# Designing a minibinder against a bacterial RelE/ParE family toxin

On this type II toxin-antitoxin system toxin, the binder covered hydrophobic strands, two helical tryptophans and an arginine-rich rim. All structures and binding effects here were computed and would need testing by experiment.

Target: MSRSLAFRRQARQEFDAAGDWYERERSGLGQAFLAEVERVLQRVVSNPEAFPEVLEGIRKAVIKRFPYCLYFRIRGEVIVVLAVFHSARNPAVWRTRK

Starting binder, the first running best: QESKYEFIMNQLKKTFEGILEDYRKISRGEPDDGDPSSIYEDDKEDVLLDFELLAEQAKKIDPELAEEFEEEFEEFLKEQ

Here is the predicted structure of the unmutated complex.
Amino acid sequence: MSRSLAFRRQARQEFDAAGDWYERERSGLGQAFLAEVERVLQRVVSNPEAFPEVLEGIRKAVIKRFPYCLYFRIRGEVIVVLAVFHSARNPAVWRTRK
Amino acid sequence: QESKYEFIMNQLKKTFEGILEDYRKISRGEPDDGDPSSIYEDDKEDVLLDFELLAEQAKKIDPELAEEFEEEFEEFLKEQ
């Protein structure tokens, strides 16, 4: 509870777009995505160093129950969310499977 | 209705264009005049880290697109 949270503009847009996509997929699913991300962010704010570094100074948090990951860095008293990306393993397989 | 693959590909391209625009704004020294999508002051290091993440993600999904992003970003930076 000692740090504040900030989203980079692109990360906010990625998060919102994913939520919108899930809500179009099924009513209520976007809200479920939002709730899961909020739970993850509470954990990140509480103990950001518990999350593994995946690049120089960048840490990753898995969004459980959805195939998304949240990427962030610590900048003093601010946790900066850099990106919210889909974590699909090789989506090119999806193009060859209908 | 957009397929999941189409959605993911379009978001990668949208993120790339947004990264270019963020870099341009920082390079011009534009003030943060109440843009609701800007929660804190960006710097060029954050934008470059964002690109590195994007390129890595794109490589997992479509290596040709990742190469296009990298080439376009290099050329873009030369013009700044």

Residues belong to the binder unless marked as the target's.

## Glutamate in place of Lys4, leucine in place of Phe7 and Ile39

Lys4 and Phe7, on the first helix, lay against target Trp21, and loop residue Ile39 against target Ala6. The design ranked far lower, with no reliable placement. Weakened packing around that tryptophan may have contributed.

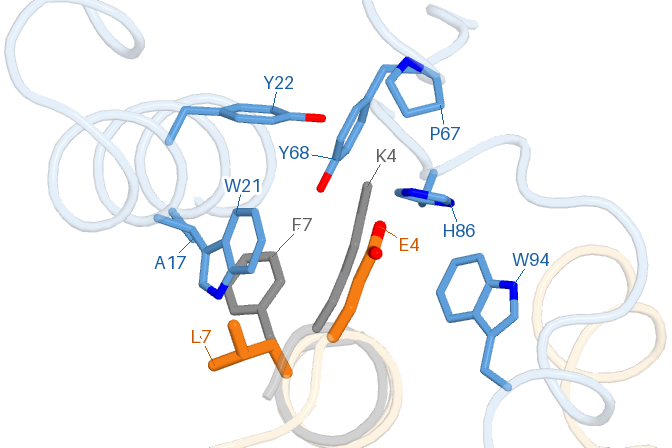
Leu7 and Glu4 near target Trp21, with old side chains gray, new ones orange and target residues blue. Throughout, dashed lines are the polar contacts of just the one model drawn; a bond that most other predictions lack is treated as absent in the text.

## Glutamate in place of Gly18, glutamine in place of Asp42, isoleucine in place of Leu53

Gly18's backbone hydrogen-bonded to target Arg9 and Gln10, and Asp42 paired with target Arg8. On the second helix, Leu53 nestled among target Leu55, Ile58, Tyr71 and Leu82. Predicted binding was much weaker and the pose uncertain, perhaps because both helical sites were sensitive to shape.

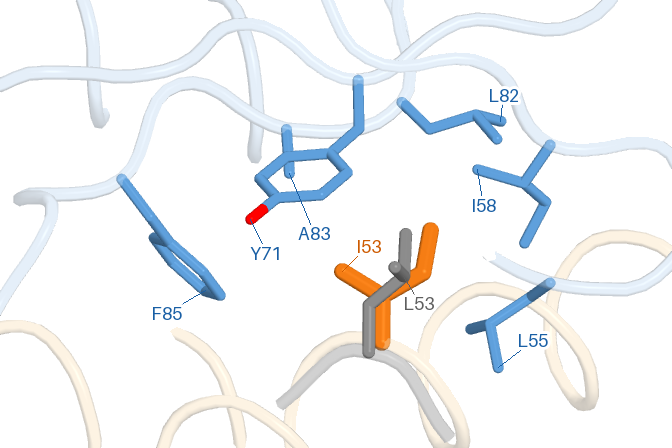
Isoleucine in place of Leu53, near target Ile58 and Tyr71.

## Methionine in place of Gln11 and Ile61, glutamate in place of Gln57

Gln11 and Ile61 grazed the target, while Gln57 touched target Phe85 and hydrogen-bonded to target His86's backbone. The design ranked lower. Glu57 bonded to target Tyr71 instead, possibly a poor exchange, and Met11 rested on target Glu14 and Ala17.

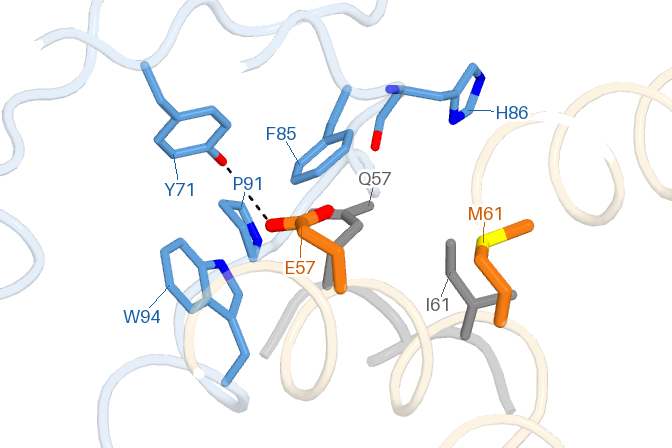
Glu57 and Met61 with target Tyr71, Phe85 and His86.

## Threonine in place of Gln11, methionine in place of Ser37, isoleucine in place of Asp42

Gln11 and Ser37 made only glancing contacts, whereas Asp42, in the loop, formed a salt bridge with target Arg8. This design came out ahead in the prediction and became the running best. Thr11 met target Glu14, Ile42 lay against target Arg8, and Met37 had no stable partner. Packing may have outweighed the lost bridge, though no change was isolated.

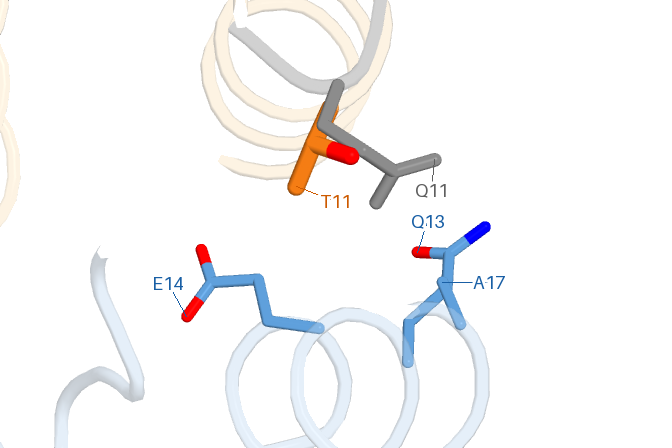
Threonine in place of Gln11, near target Glu14.

## Threonine in place of Ser3, glutamate in place of Asp35, glutamine in place of Ile42

Ser3 brushed target Trp21, Asp35 lacked a partner, and Ile42 touched target Arg8. The modelled interaction got weaker. Gln42 added a hydrogen bond to that arginine, but a nonpolar group may have suited its hydrocarbon stem better.

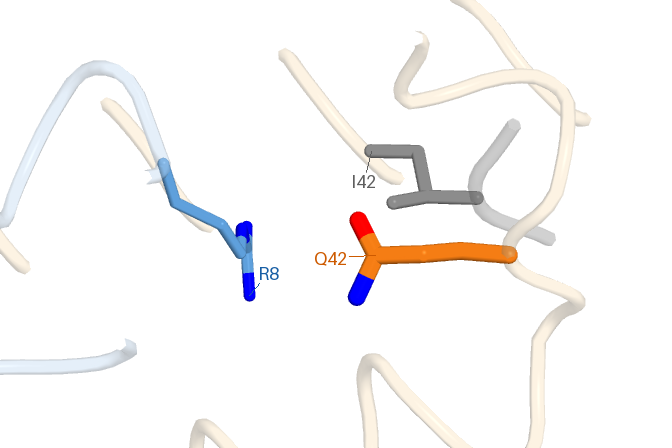
Glutamine in place of Ile42, beside target Arg8.

## Glutamine in place of Tyr5 and Gly34, valine in place of Phe7

Tyr5 contacted target Trp94 and Arg97, Phe7 covered target Ala17, Ala18 and Trp21, and Gly34 was unengaged. The design ranked far lower and could not be placed confidently. Valine was plausibly too small to replace Phe7's ring.

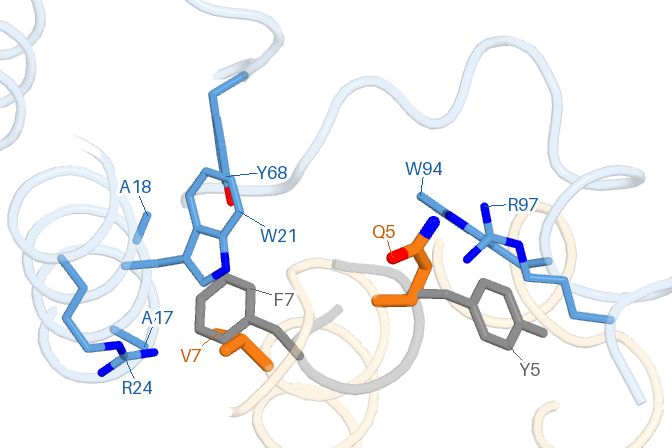
Val7 and Gln5 with target Trp21 and Trp94.

## Valine in place of Ile8, glutamine in place of Thr11, asparagine in place of Gln57

Ile8 touched target His86 and Trp94, Thr11 target Glu14, and Gln57 target Phe85 and His86. The ranking was essentially unchanged, so the running best stayed. Val8 kept both partners, while Gln11 loosened and Asn57 lost the backbone hydrogen bond, suggesting that bond was dispensable.

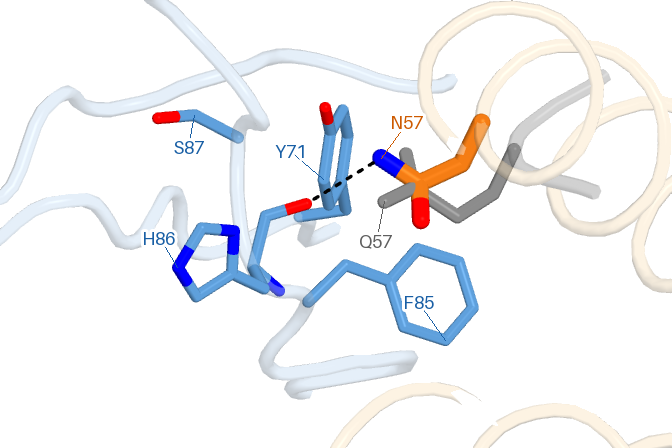
Asparagine in place of Gln57, near target Phe85 and His86.

## Isoleucine in place of Tyr5, valine in place of Ile8, methionine in place of Leu12

Tyr5 and Ile8 flanked target Trp94, and Leu12 met target Phe85. The design came out about level and was not kept. Met12 lost contact, but Ile5 and Val8 held theirs, so smaller hydrophobic groups apparently sufficed.

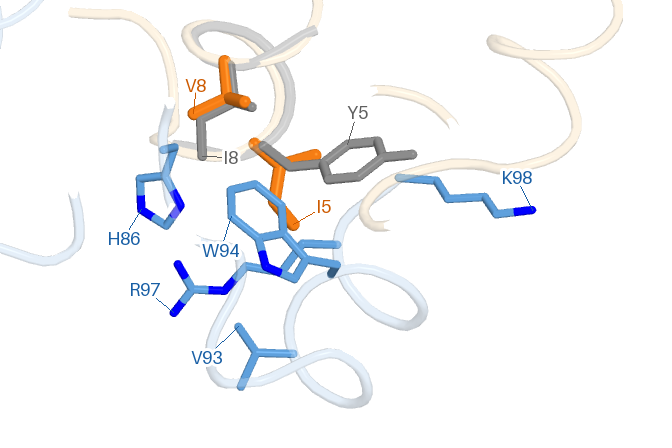
Ile5 and Val8 with target His86 and Trp94.

## Isoleucine in place of Leu12, asparagine in place of Thr15, phenylalanine in place of Leu54

Leu12 and, marginally, Leu54 touched target Phe85, while Thr15 hydrogen-bonded to target Glu14. The modelled interaction got much weaker. Asn15 kept that bond, Ile12 disengaged and Phe54 gained nothing, which hardly explained so large a drop.

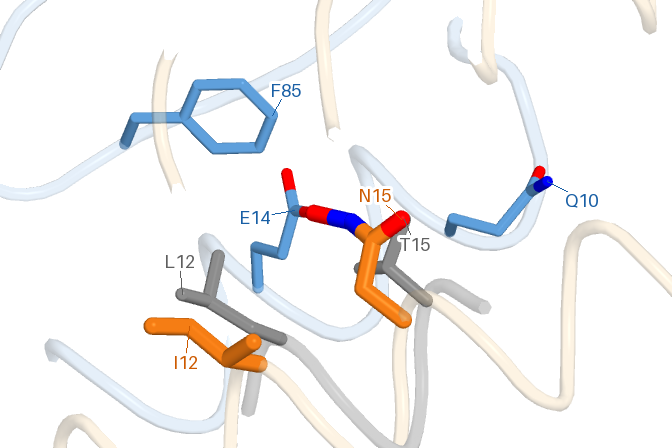
Asn15 and Ile12 with target Glu14 and Phe85.

## Glutamate in place of Tyr40, aspartate in place of Ile42, phenylalanine in place of Leu53

Tyr40 and Ile42 leaned on target Arg8, and Leu53 filled its hydrophobic patch. The design fell far behind in the prediction, without a dependable pose. Phenylalanine may have crowded the patch.

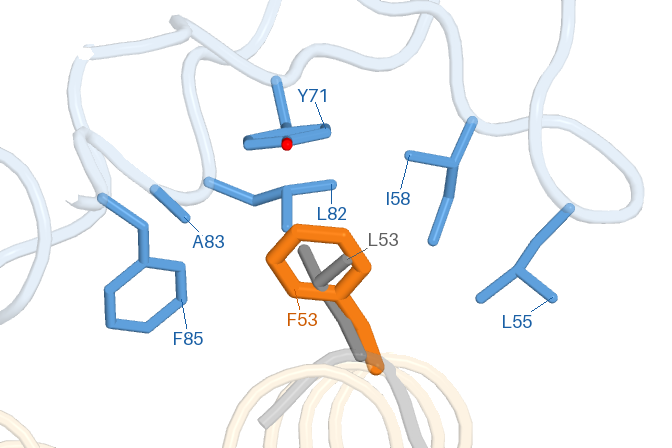
Phenylalanine in place of Leu53, near target Tyr71 and Leu82.

## Threonine in place of Ser3 and Asp35, proline in place of Leu12

Of these, only Leu12 had a firm contact, with target Phe85. The changes were predicted to destabilize the complex greatly, leaving its arrangement uncertain. Proline, lacking a backbone NH, probably disrupted the first helix.

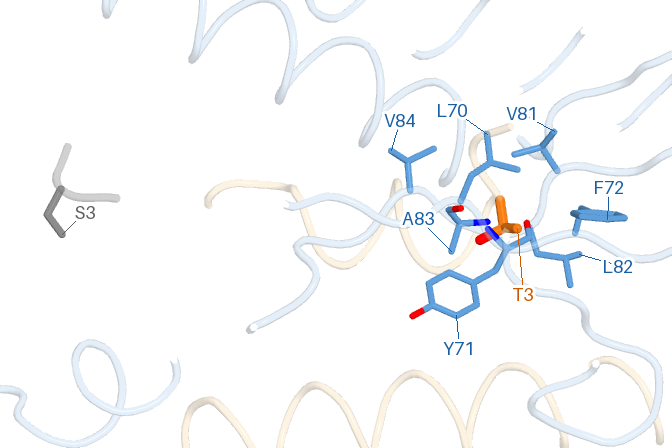
Threonine in place of Ser3, with target Tyr71, Phe72 and Leu82 also drawn.

## Tryptophan in place of Lys4, glutamine in place of Glu6, glutamate in place of Asp32

Lys4 touched target Trp21, His86 and Trp94, Glu6 was unengaged, and loop residue Asp32 paired with target Arg9. The design ranked far lower. Trp4 also reached target Tyr68 and Arg97, but Glu32 lost the salt bridge. That loss or tryptophan's bulk may have been responsible.

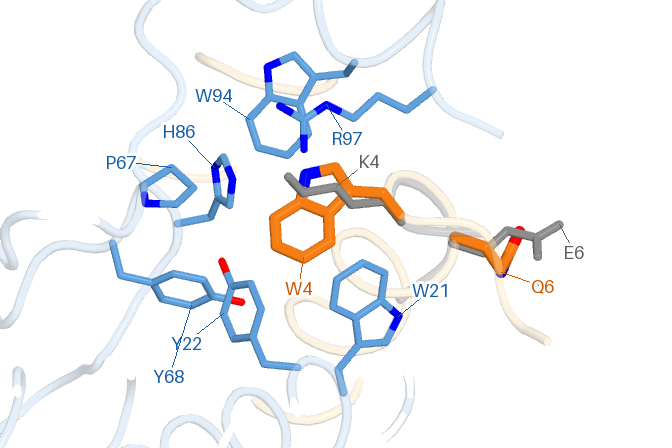
Trp4 and Gln6 with target Trp21, Tyr68 and Trp94.

## Aspartate in place of Lys25, leucine in place of Tyr40, glutamine in place of Asp50

Lys25 sat near the likewise positive target Arg9. Tyr40 touched target Arg8 and Val80, and Asp50 bonded to target Arg8 and Gln10. Predicted to bind more tightly, this became the running best. Asp25 formed a salt bridge with target Arg9, Gln50 packed against target Arg8 and Leu82 and hydrogen-bonded to the latter's backbone, and Leu40 disengaged. Turning repulsion into attraction probably helped, though the changes were not separated.

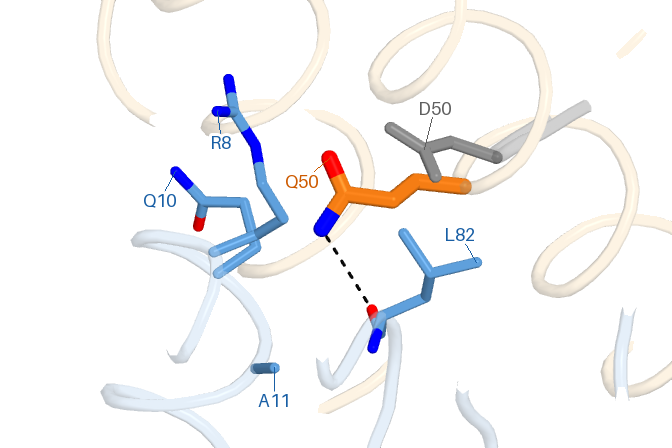
Glutamine in place of Asp50, near target Arg8 and Leu82.

## Tryptophan in place of Gln1, isoleucine in place of Leu49, serine in place of Lys60

Gln1 hydrogen-bonded to target Arg24, and Lys60's backbone to target Asn90. Leu49 touched target Ile58, Arg73 and Leu82. The design ranked lower. Both bonds vanished and Ile49 retained only target Ile58, suggesting a looser fit.

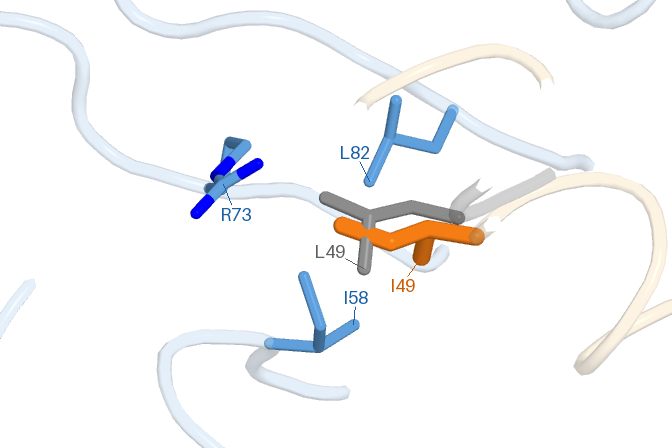
Isoleucine in place of Leu49, near target Ile58 and Leu82.

## Isoleucine in place of Thr11, glutamate in place of Leu49, lysine in place of Leu53

Thr11 now only skimmed target Glu14, while both leucines covered target Ile58 and Leu82. Predicted binding weakened sharply, and no trustworthy pose emerged. Burying charges on that hydrophobic surface was probably costly.

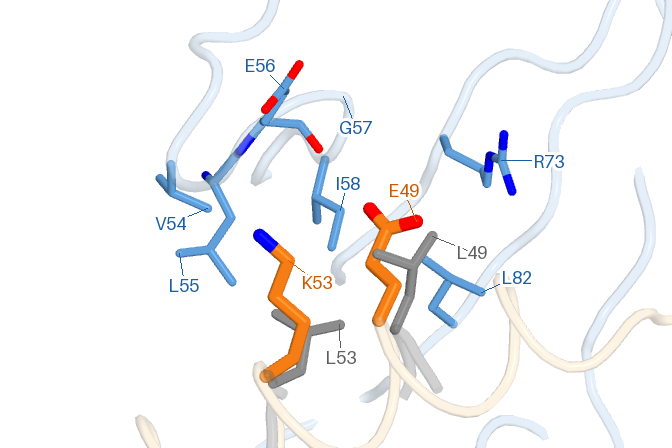
Lys53 and Glu49 with target Ile58 and Leu82.

## Glutamate in place of Gln1 and Asp62, arginine in place of Thr15

Gln1, Thr15 and Asp62 bonded to target Arg24, Glu14 and Arg95, respectively. The design ranked far lower. Arg15 paired with target Glu14 and reached target Phe85, but neither glutamate held contact. Those losses or crowding by arginine may have dominated.

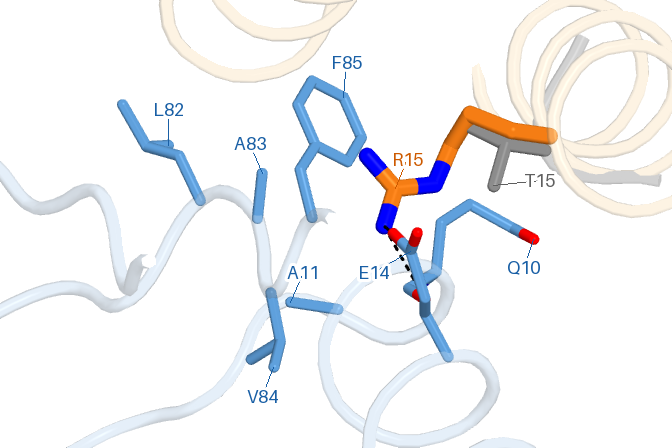
Arginine in place of Thr15, near target Glu14 and Phe85.

## Alanine in place of Ile19, tyrosine in place of Leu40 and Ile61

Ile19 grazed target Gln10, Leu40 lacked a partner, and Ile61 skimmed the surface around target Ala88. The modelled interaction got much weaker. Tyr61 gained hydrogen bonds to target His86 and Ala88, but Asp25's salt bridge disappeared. Alanine may have loosened the binder's own core.

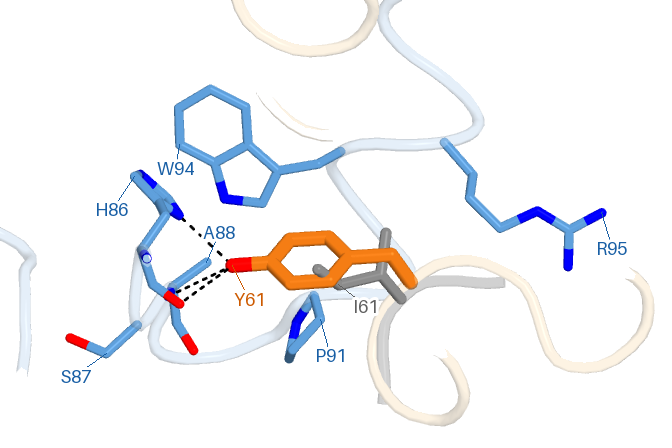
Tyrosine in place of Ile61, near target His86 and Ala88.

## Isoleucine in place of Glu41, tyrosine in place of Gln50, phenylalanine in place of Gln57

Glu41 brushed target Arg8, and the glutamines hydrogen-bonded to the target backbone at Leu82 and His86. The design came out far behind in the prediction. All three new residues found contacts, but the binder shifted and lost salt bridges to target Arg9 and Arg73, perhaps displaced by the rings.

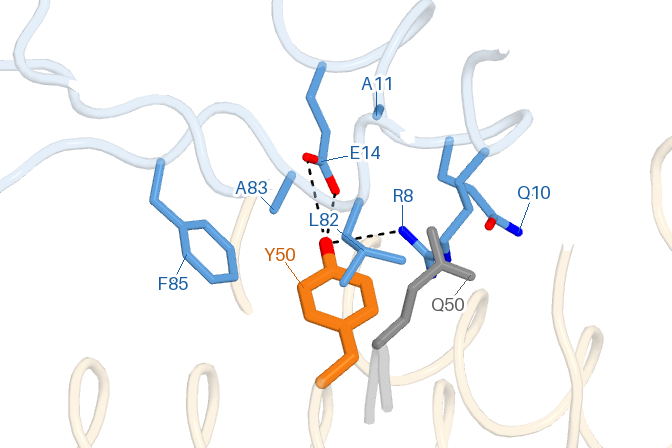
Tyrosine in place of Gln50, near target Arg8 and Phe85.

## The overall best and its lessons

The best design carried Thr11, Met37 and Ile42 together with Asp25, Leu40 and Gln50, and ranked far higher than the start.

Final binder: QESKYEFIMNTLKKTFEGILEDYRDISRGEPDDGDPMSILEIDKEDVLLQFELLAEQAKKIDPELAEEFEEEFEEFLKEQ

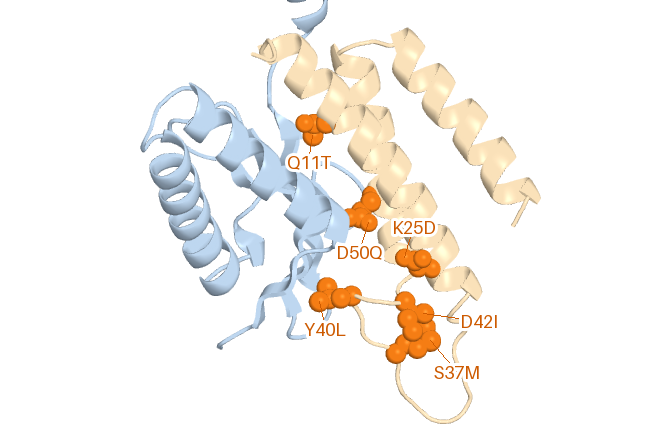
The final complex, with the target pale blue, the binder pale orange and changed side chains as orange spheres.

The predictions favored leucines at binder positions 49 and 53 on the target's hydrophobic strands, phenylalanine at 7 beside target Trp21, and hydrophobic groups at 5 and 8, where smaller ones were tolerated, against target Trp94. They also favored acids at 22, 25, 43, 45, 46 and 62 facing target arginines, threonine at 15 by target Glu14, and amides at 50 and 57.

Designs with proline in the first helix, charges on the hydrophobic patch, or bulky replacements at 4, 15, 50, 53, 57 or 61 ranked lower, often despite new contacts. Because changes came in groups, each individual preference remained an inference.